The starting design is a 91-residue minibinder set against the core-binding domain of the tyrosine recombinase XerC from Serratia marcescens.

Target sequence: PSLQQPVDAFLRYLKVERQLSPLTQLSYSRQLTALMRLAQEIGVTDWTTLDAARVRMLAARSKRAGLQSASLALRLSSLRSFLDWLV

Starting design: QSPFEAKAEKVINLGDKEEQKENKKVADILIKKIKELSKKYADSPESKDKVIEKMYEEAMAALKEERGELSESKDDQVILILKAYLEAAAQ

Predicted structure:
Amino acid sequence: PSLQQPVDAFLRYLKVERQLSPLTQLSYSRQLTALMRLAQEIGVTDWTTLDAARVRMLAARSKRAGLQSASLALRLSSLRSFLDWLV
Amino acid sequence: QSPFEAKAEKVINLGDKEEQKENKKVADILIKKIKELSKKYADSPESKDKVIEKMYEEAMAALKEERGELSESKDDQVILILKAYLEAAAQ
Repeated sequence: PSLQQPVDAFLRYLKVERQLSPLTQLSYSRQLTALMRLAQEIGVTDWTTLDAARVRMLAARSKRAGLQSASLALRLSSLRSFLDWLV
Repeated sequence: QSPFEAKAEKVINLGDKEEQKENKKVADILIKKIKELSKKYADSPESKDKVIEKMYEEAMAALKEERGELSESKDDQVILILKAYLEAAAQ
């Protein structure tokens, strides 16, 4: 399992199937890239293993890194949309 | 208050009062710049997507020039406020 491969597939889905704006695509790309880095830091190697505790850890690390409330909400919304698509 | 400014205000008002104060300073810069960019690209022959990409890059550059540092939260504000502009323009 790769964290990157499903992210790449999701971004292509957003571009090709959903035909979302370049701004929306950029936003997802930025958030999911950051989430991959954070997931690796907490030992997650497969998106399907995320549970509520792990998501809280991702949020806590984001806040510790200085993310403000609007950005954190955007990050978690982006993660939710990605996971909904993946499952 | 314009529809753009009204939608941008919703972005500013996220977070606690301390965050809102900083967010307002950043948003004031971005609203002014995005209005300028809207006029700059009004008659552009380029595709809508290409214009949006250019507006994003130029708004990012303007914020960096005004504030120096570019945090992830400031990058996100550029995206969010530009999206507010685009939503307002579509009405």

The binder's fourth helix supplies much of the interface, with acidic residues facing the target's Arg30 and Arg75, and Ile79, Leu82 and Lys83 gathered around target Leu23. Helix 3 covers target Pro22, Leu23 and Leu26, while a loop and helix 2 reach the target's Gln68 to Ala70. Every structure and binding effect here is computed by a predictive model, not measured.

## Trial 1: E19Q/E72L

Problem: If the E19Q/E72L variant were built, would it beat the starting design at binding?

Solution: Probably not; it is predicted to fall far short. Binder Glu19, in helix 2, hydrogen-bonds to target Ser69, and Glu72, in helix 4, forms a salt bridge with target Arg75. The variant has no reliable placement on the target. Glutamine can still hydrogen-bond, whereas leucine cannot form a salt bridge, but the two effects are not separated here.

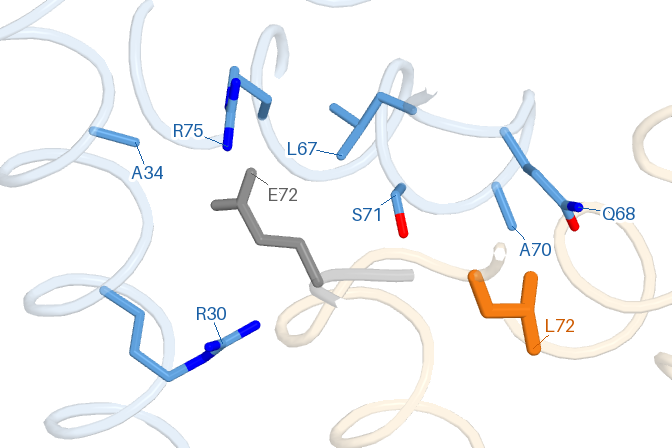
E72L laid onto the earlier pose, with the old side chain gray, the new one orange and target residues, including Leu67 and Arg75, blue. The close-ups each come from a single predicted structure, whose polar contacts are dashed; the text goes by what most predictions agree on, which may be fewer bonds.

## Trial 2: E72R/S73Q

Problem: Does E72R/S73Q help or hurt?

Solution: It hurts predicted binding badly. In the working design, the best so far, Glu72 pairs with target Arg75, and neighbouring Ser73 hydrogen-bonds to target Ser71 and the Gln68 backbone. No convincing complex emerges after the edits. Charge repulsion, crowding by the longer glutamine, or both could be responsible.

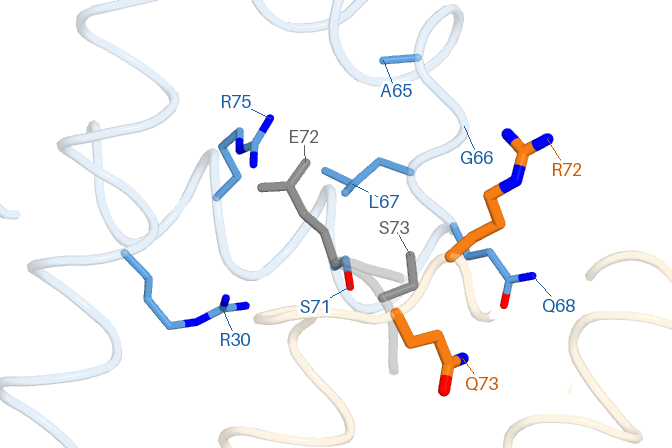
E72R/S73Q laid onto the earlier pose, near target Gln68, Ser71 and Arg75.

## Trial 3: D76Q

Problem: What does D76Q do to binding?

Solution: It severely impairs modelled binding. Asp76, in binder helix 4, forms a salt bridge with target Arg30, hydrogen-bonds to Gln31 and Ser71, and rests against Leu74. With glutamine there, the binder's position becomes uncertain. This polar network probably needs the negative charge, the short reach, or both.

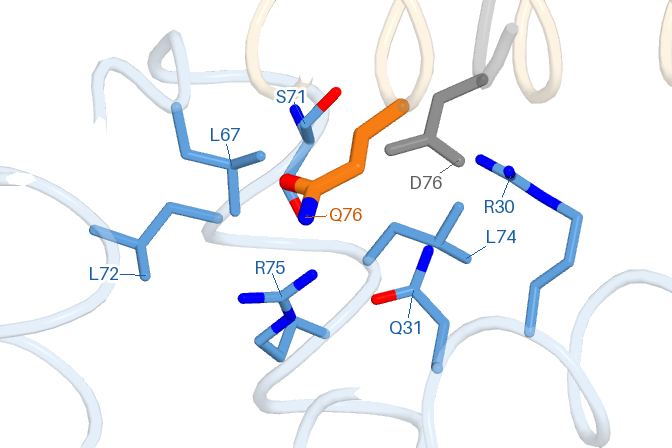
D76Q overlaid on the earlier pose, among target Arg30, Gln31, Ser71 and Leu74.

## Trial 4: D75E

Problem: Is D75E affinity-enhancing, affinity-reducing or affinity-neutral?

Solution: It is predicted to be strongly affinity-enhancing. Asp75, in binder helix 4, lies against target Arg30 and forms a salt bridge with it, and Glu75 does the same. The contacts alone do not explain the gain, though the extra methylene may let the charges meet at a more comfortable angle. D75E enters the working design.

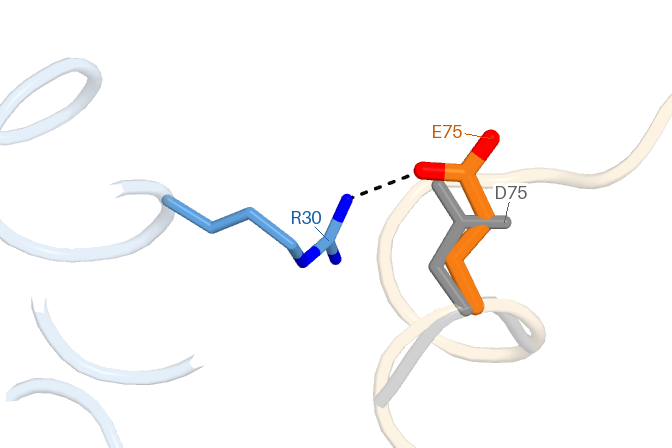
D75E beside target Arg30.

## Trial 5: E72R

Problem: Does E72R alone give better affinity than the working design has?

Solution: No, the computed affinity is much poorer. Binder Glu72 has a salt bridge to target Arg75 and, in this design, a backbone hydrogen bond with Arg30. Arg72 loses both, touching target Leu67 and bringing its positive charge close to those two arginines. Repulsion is the likely problem, and may have contributed in trial 2.

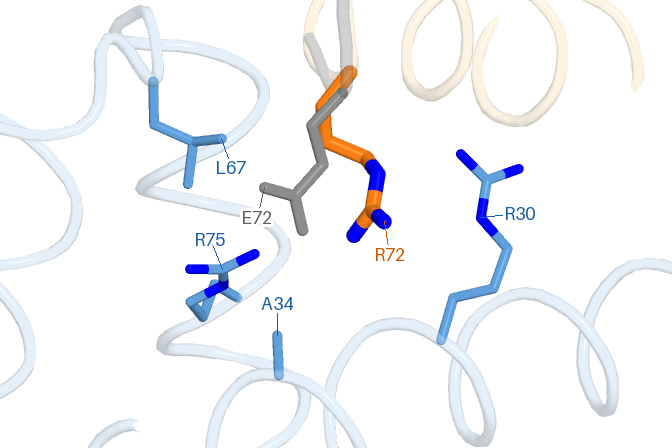
E72R with target Arg30, Ala34, Leu67 and Arg75.

## Trial 6: L14Y/Y56A

Problem: What impact does L14Y/Y56A have on binding strength?

Solution: Predicted binding strength drops sharply. The binder's loop residue Leu14 touches target Ala70, while Tyr56 in helix 3 covers target Leu23 and Leu26. The variant cannot be placed with confidence. Alanine removes a ring well suited to those leucines, but the bulkier, more polar tyrosine in the loop could also matter.

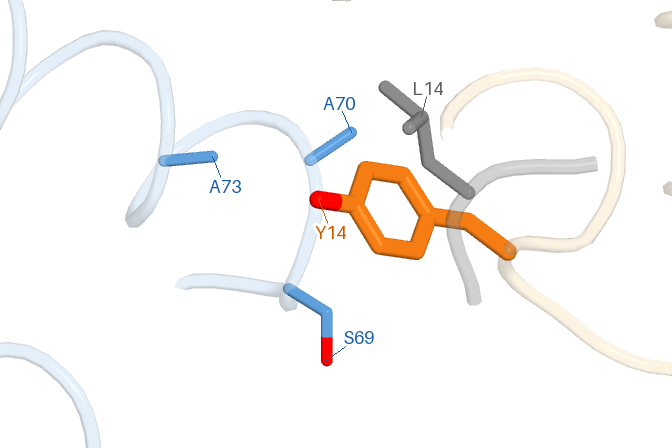
L14Y near target Ser69, Ala70 and Ala73.

## Trial 7: E19T/D76T

Problem: Would a binder carrying E19T/D76T outperform the working design?

Solution: Probably not; it is expected to bind far less well. Binder Glu19 meets target Gln68 and Ser69, and Asp76 ties into target Arg30, Gln31 and Ser71. With both threonines, no dependable binding arrangement appears. Losing the Asp76 charge is a plausible cause, given trial 3, although Thr19 may also be too short to reach its partners.

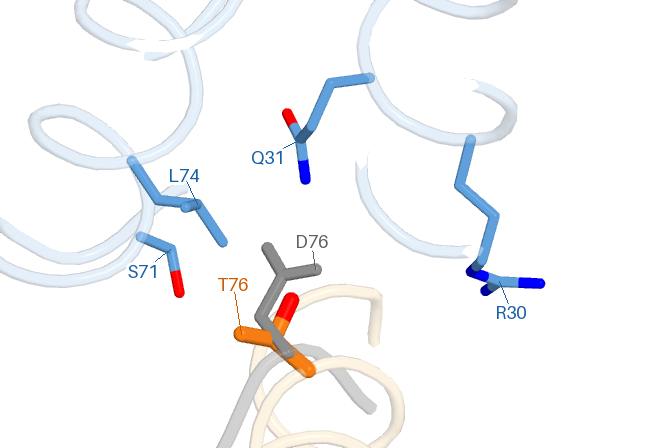
D76T with target Arg30, Gln31, Ser71 and Leu74.

## Trial 8: D49P/Y56M

Problem: Is D49P/Y56M a help or a hindrance?

Solution: It is a major hindrance to modelled binding. Both edits fall in binder helix 3, where Asp49 touches target Pro22 and Tyr56 lies across target Leu23 and Leu26. The new contacts are too uncertain to read. Proline can disturb a helix, and methionine lacks tyrosine's broad, rigid face, so either could be at fault.

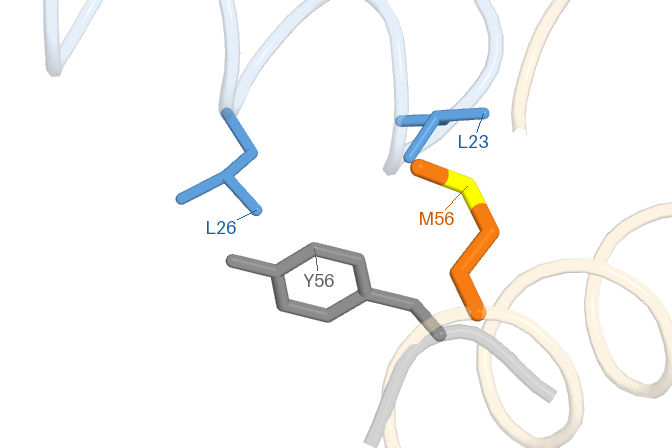
Y56M laid onto the earlier pose, beside target Leu23 and Leu26.

## Trial 9: E75R/I79Q

Problem: How does E75R/I79Q affect binding?

Solution: It greatly impairs predicted binding. In binder helix 4, Glu75's salt bridge to target Arg30 gives way to a glancing contact from arginine. Gln79 keeps isoleucine's contacts with target Leu23 and Ser27, adds Leu26 and hydrogen-bonds to Arg30, while binder Lys83 loses touch with Leu23. The added contacts may simply not repay a reversed charge and a less hydrophobic surface.

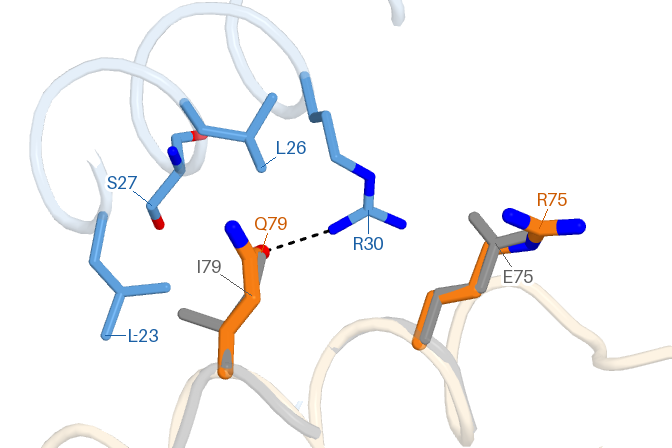
E75R/I79Q with target Leu23, Leu26, Ser27 and Arg30.

## Trial 10: E53I/A59L

Problem: Does E53I/A59L count as enhancing, reducing or neutral for affinity?

Solution: The prediction makes it affinity-enhancing. In binder helix 3, Ile53 sits against target Pro22 as Glu53 did, and a hydrocarbon side chain plausibly suits that nonpolar ring better. Position 59 makes no lasting target contact as alanine or leucine, but could influence the binder's own packing. The edits share the credit, and both are carried forward.

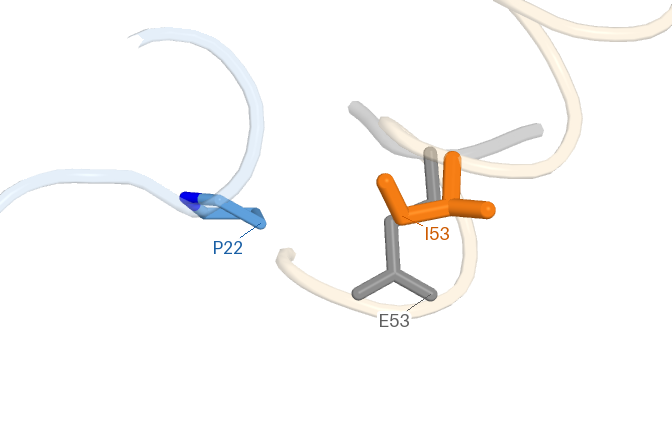
E53I beside target Pro22.

## Trial 11: E75W/I79N

Problem: If made, would the E75W/I79N variant bind better than the working design?

Solution: Probably not; the prediction puts it far behind. Binder Glu75 pairs with target Arg30, and Ile79 nestles against target Leu23 and Ser27. The variant finds no clear seat on the target. Tryptophan removes a charge and asparagine shrinks a nonpolar surface, so either loss could undermine helix 4's fit.

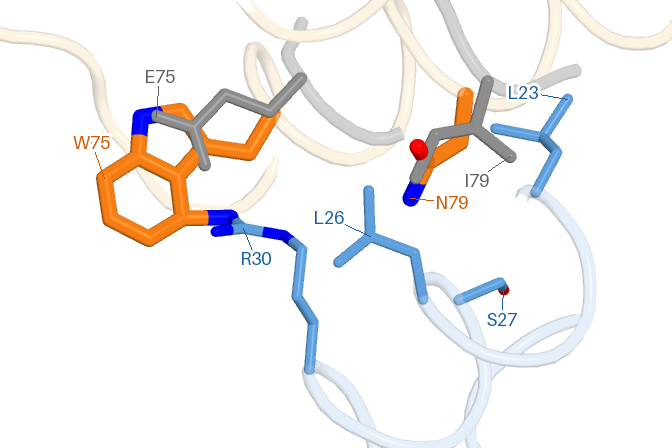
E75W/I79N with target Leu23, Leu26, Ser27 and Arg30.

## Trial 12: S71T

Problem: Does S71T help or hurt?

Solution: Neither; predicted binding is about the same. The binder's own Ser71 lies in a loop and has no consistent contact with the target, nor does threonine in its place. An extra methyl group seems to matter little here, and the working design keeps serine.

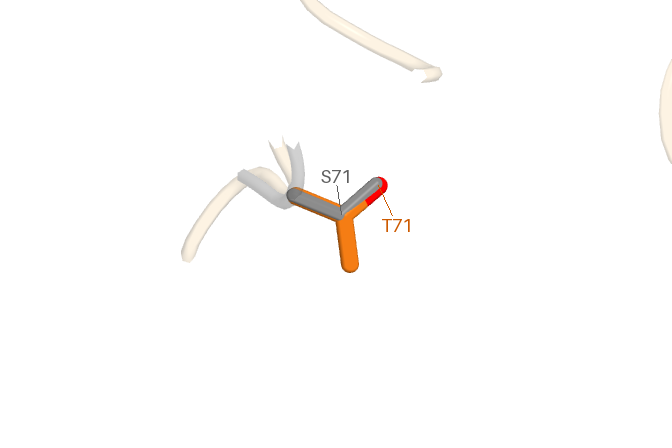
S71T, with no target residue close enough to draw.

## Trial 13: L14F/A27G

Problem: What does L14F/A27G do to binding?

Solution: It enhances computed binding. Where binder Leu14 touches only target Ala70, Phe14 spreads across Ser69, Ala70 and Ala73. A flat ring plausibly fits well over such small side chains. Binder position 27, in helix 2, has no stable target contact before or after, though an indirect contribution cannot be excluded. Both edits join the working design.

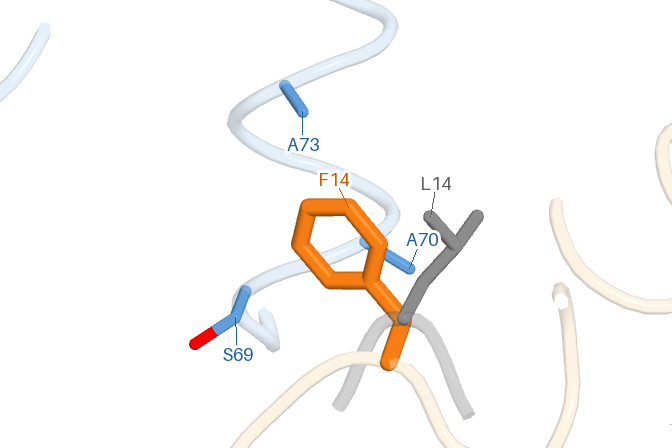
L14F near target Ser69, Ala70 and Ala73.

## Trial 14: K50E

Problem: Is K50E affinity-enhancing, affinity-reducing or affinity-neutral?

Solution: It is predicted to be strongly affinity-reducing. Lys50, in binder helix 3, makes no persistent contact with the target, yet the glutamate variant yields no trustworthy complex. The contacts do not explain this. One possibility is that another negative charge beside binder Asp49 unsettles the helix.

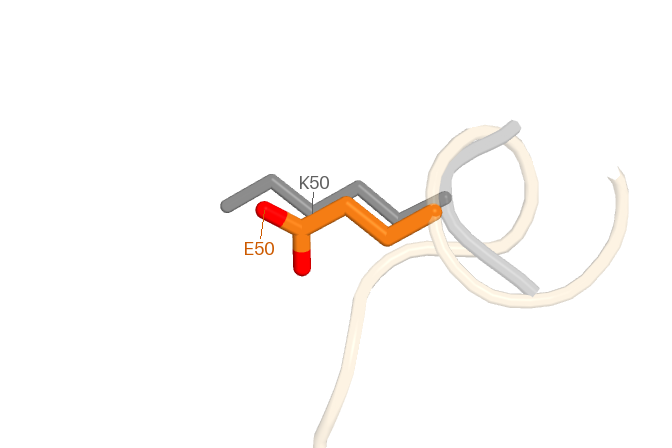
K50E laid onto the earlier pose, with no target residue near enough to show.

## Trial 15: D76E/K83R

Problem: Does D76E/K83R improve on the working design's affinity?

Solution: No, the expected affinity is much poorer, although both helix 4 edits preserve charge. Binder Glu76 retains the salt bridge to target Arg30 and the hydrogen bond to Gln31, but loses the Ser71 hydrogen bond and the Leu74 contact. Lys83 rests on target Leu23, whereas Arg83 only grazes Leu23 and Leu74, and binder Tyr56 also slips off Leu23. The larger side chains may disrupt a close fit, with neither edit singled out.

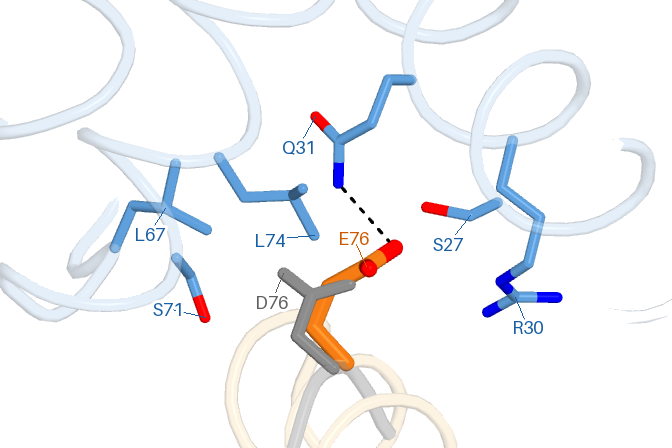
D76E among target Arg30, Gln31, Ser71 and Leu74.

## Trial 16: D49P

Problem: What impact does D49P alone have on binding strength?

Solution: Modelled binding strength is essentially unaffected. Binder Pro49 touches target Pro22 just as Asp49 does, and proline may be tolerated because it sits early in helix 3. This points toward Y56M as the trouble in trial 8, although the surrounding design has since changed. The working design keeps Asp49.

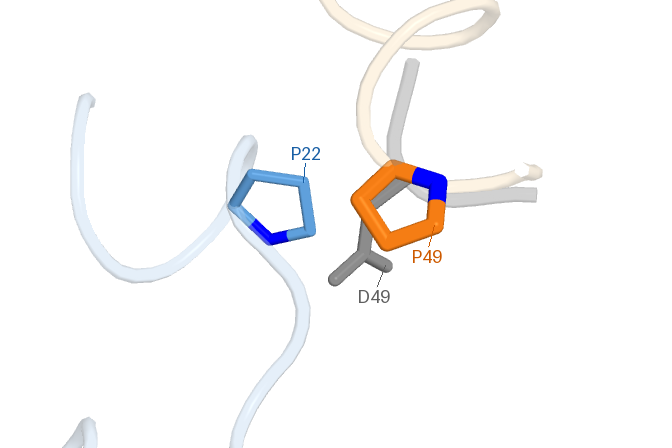
D49P beside target Pro22.

## The resulting design

The best design comes from trial 13. It carries L14F/A27G/E53I/A59L/D75E and is predicted to bind far better than the start, with a confidently modelled interface.

Final design: QSPFEAKAEKVINFGDKEEQKENKKVGDILIKKIKELSKKYADSPESKDKVIIKMYEELMAALKEERGELSESKEDQVILILKAYLEAAAQ

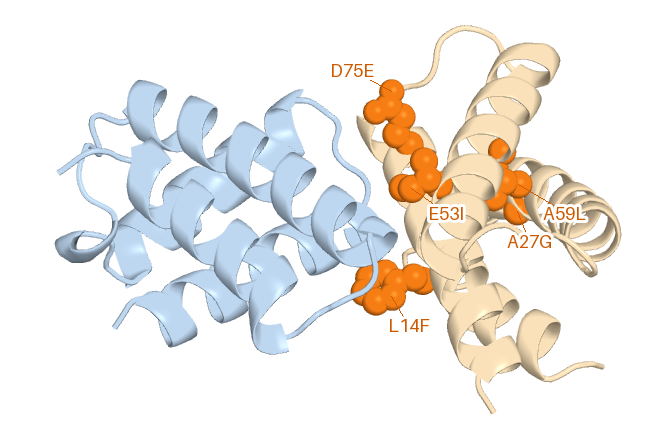
The whole final complex, with the target pale blue, the binder pale orange and side chains that differ from the start as orange spheres.

## What this target wants

The predictions favor an acidic helix 4 facing the target's arginines: Glu72 for target Arg75, and Glu75 and Asp76 for target Arg30. Length appears to matter as well as charge. Glutamate is much preferred to aspartate at binder position 75, while every variant replacing Asp76 fares far worse. Binder Glu19 and Ser73 add hydrogen bonds around target Gln68 and Ser69, though neither is tested alone.

Around this polar core, the favored designs cover target Pro22, Leu23 and Leu26 with aliphatic and aromatic side chains: Ile52, Ile53, Tyr56, Ile79 and Leu82, joined by Lys83. They also lay Phe14 over target Ala70 and Ala73. The support for these choices comes from modelled contacts and paired edits, so it is less direct.

The predictions argue against positive or neutral replacements at binder positions 72, 75 and 76 and, more tentatively, against removing the ring at 56 or making 79 polar. They also favor keeping binder Lys50 over glutamate, so a charge reversal deserves caution even where a residue has no steady hold on the target.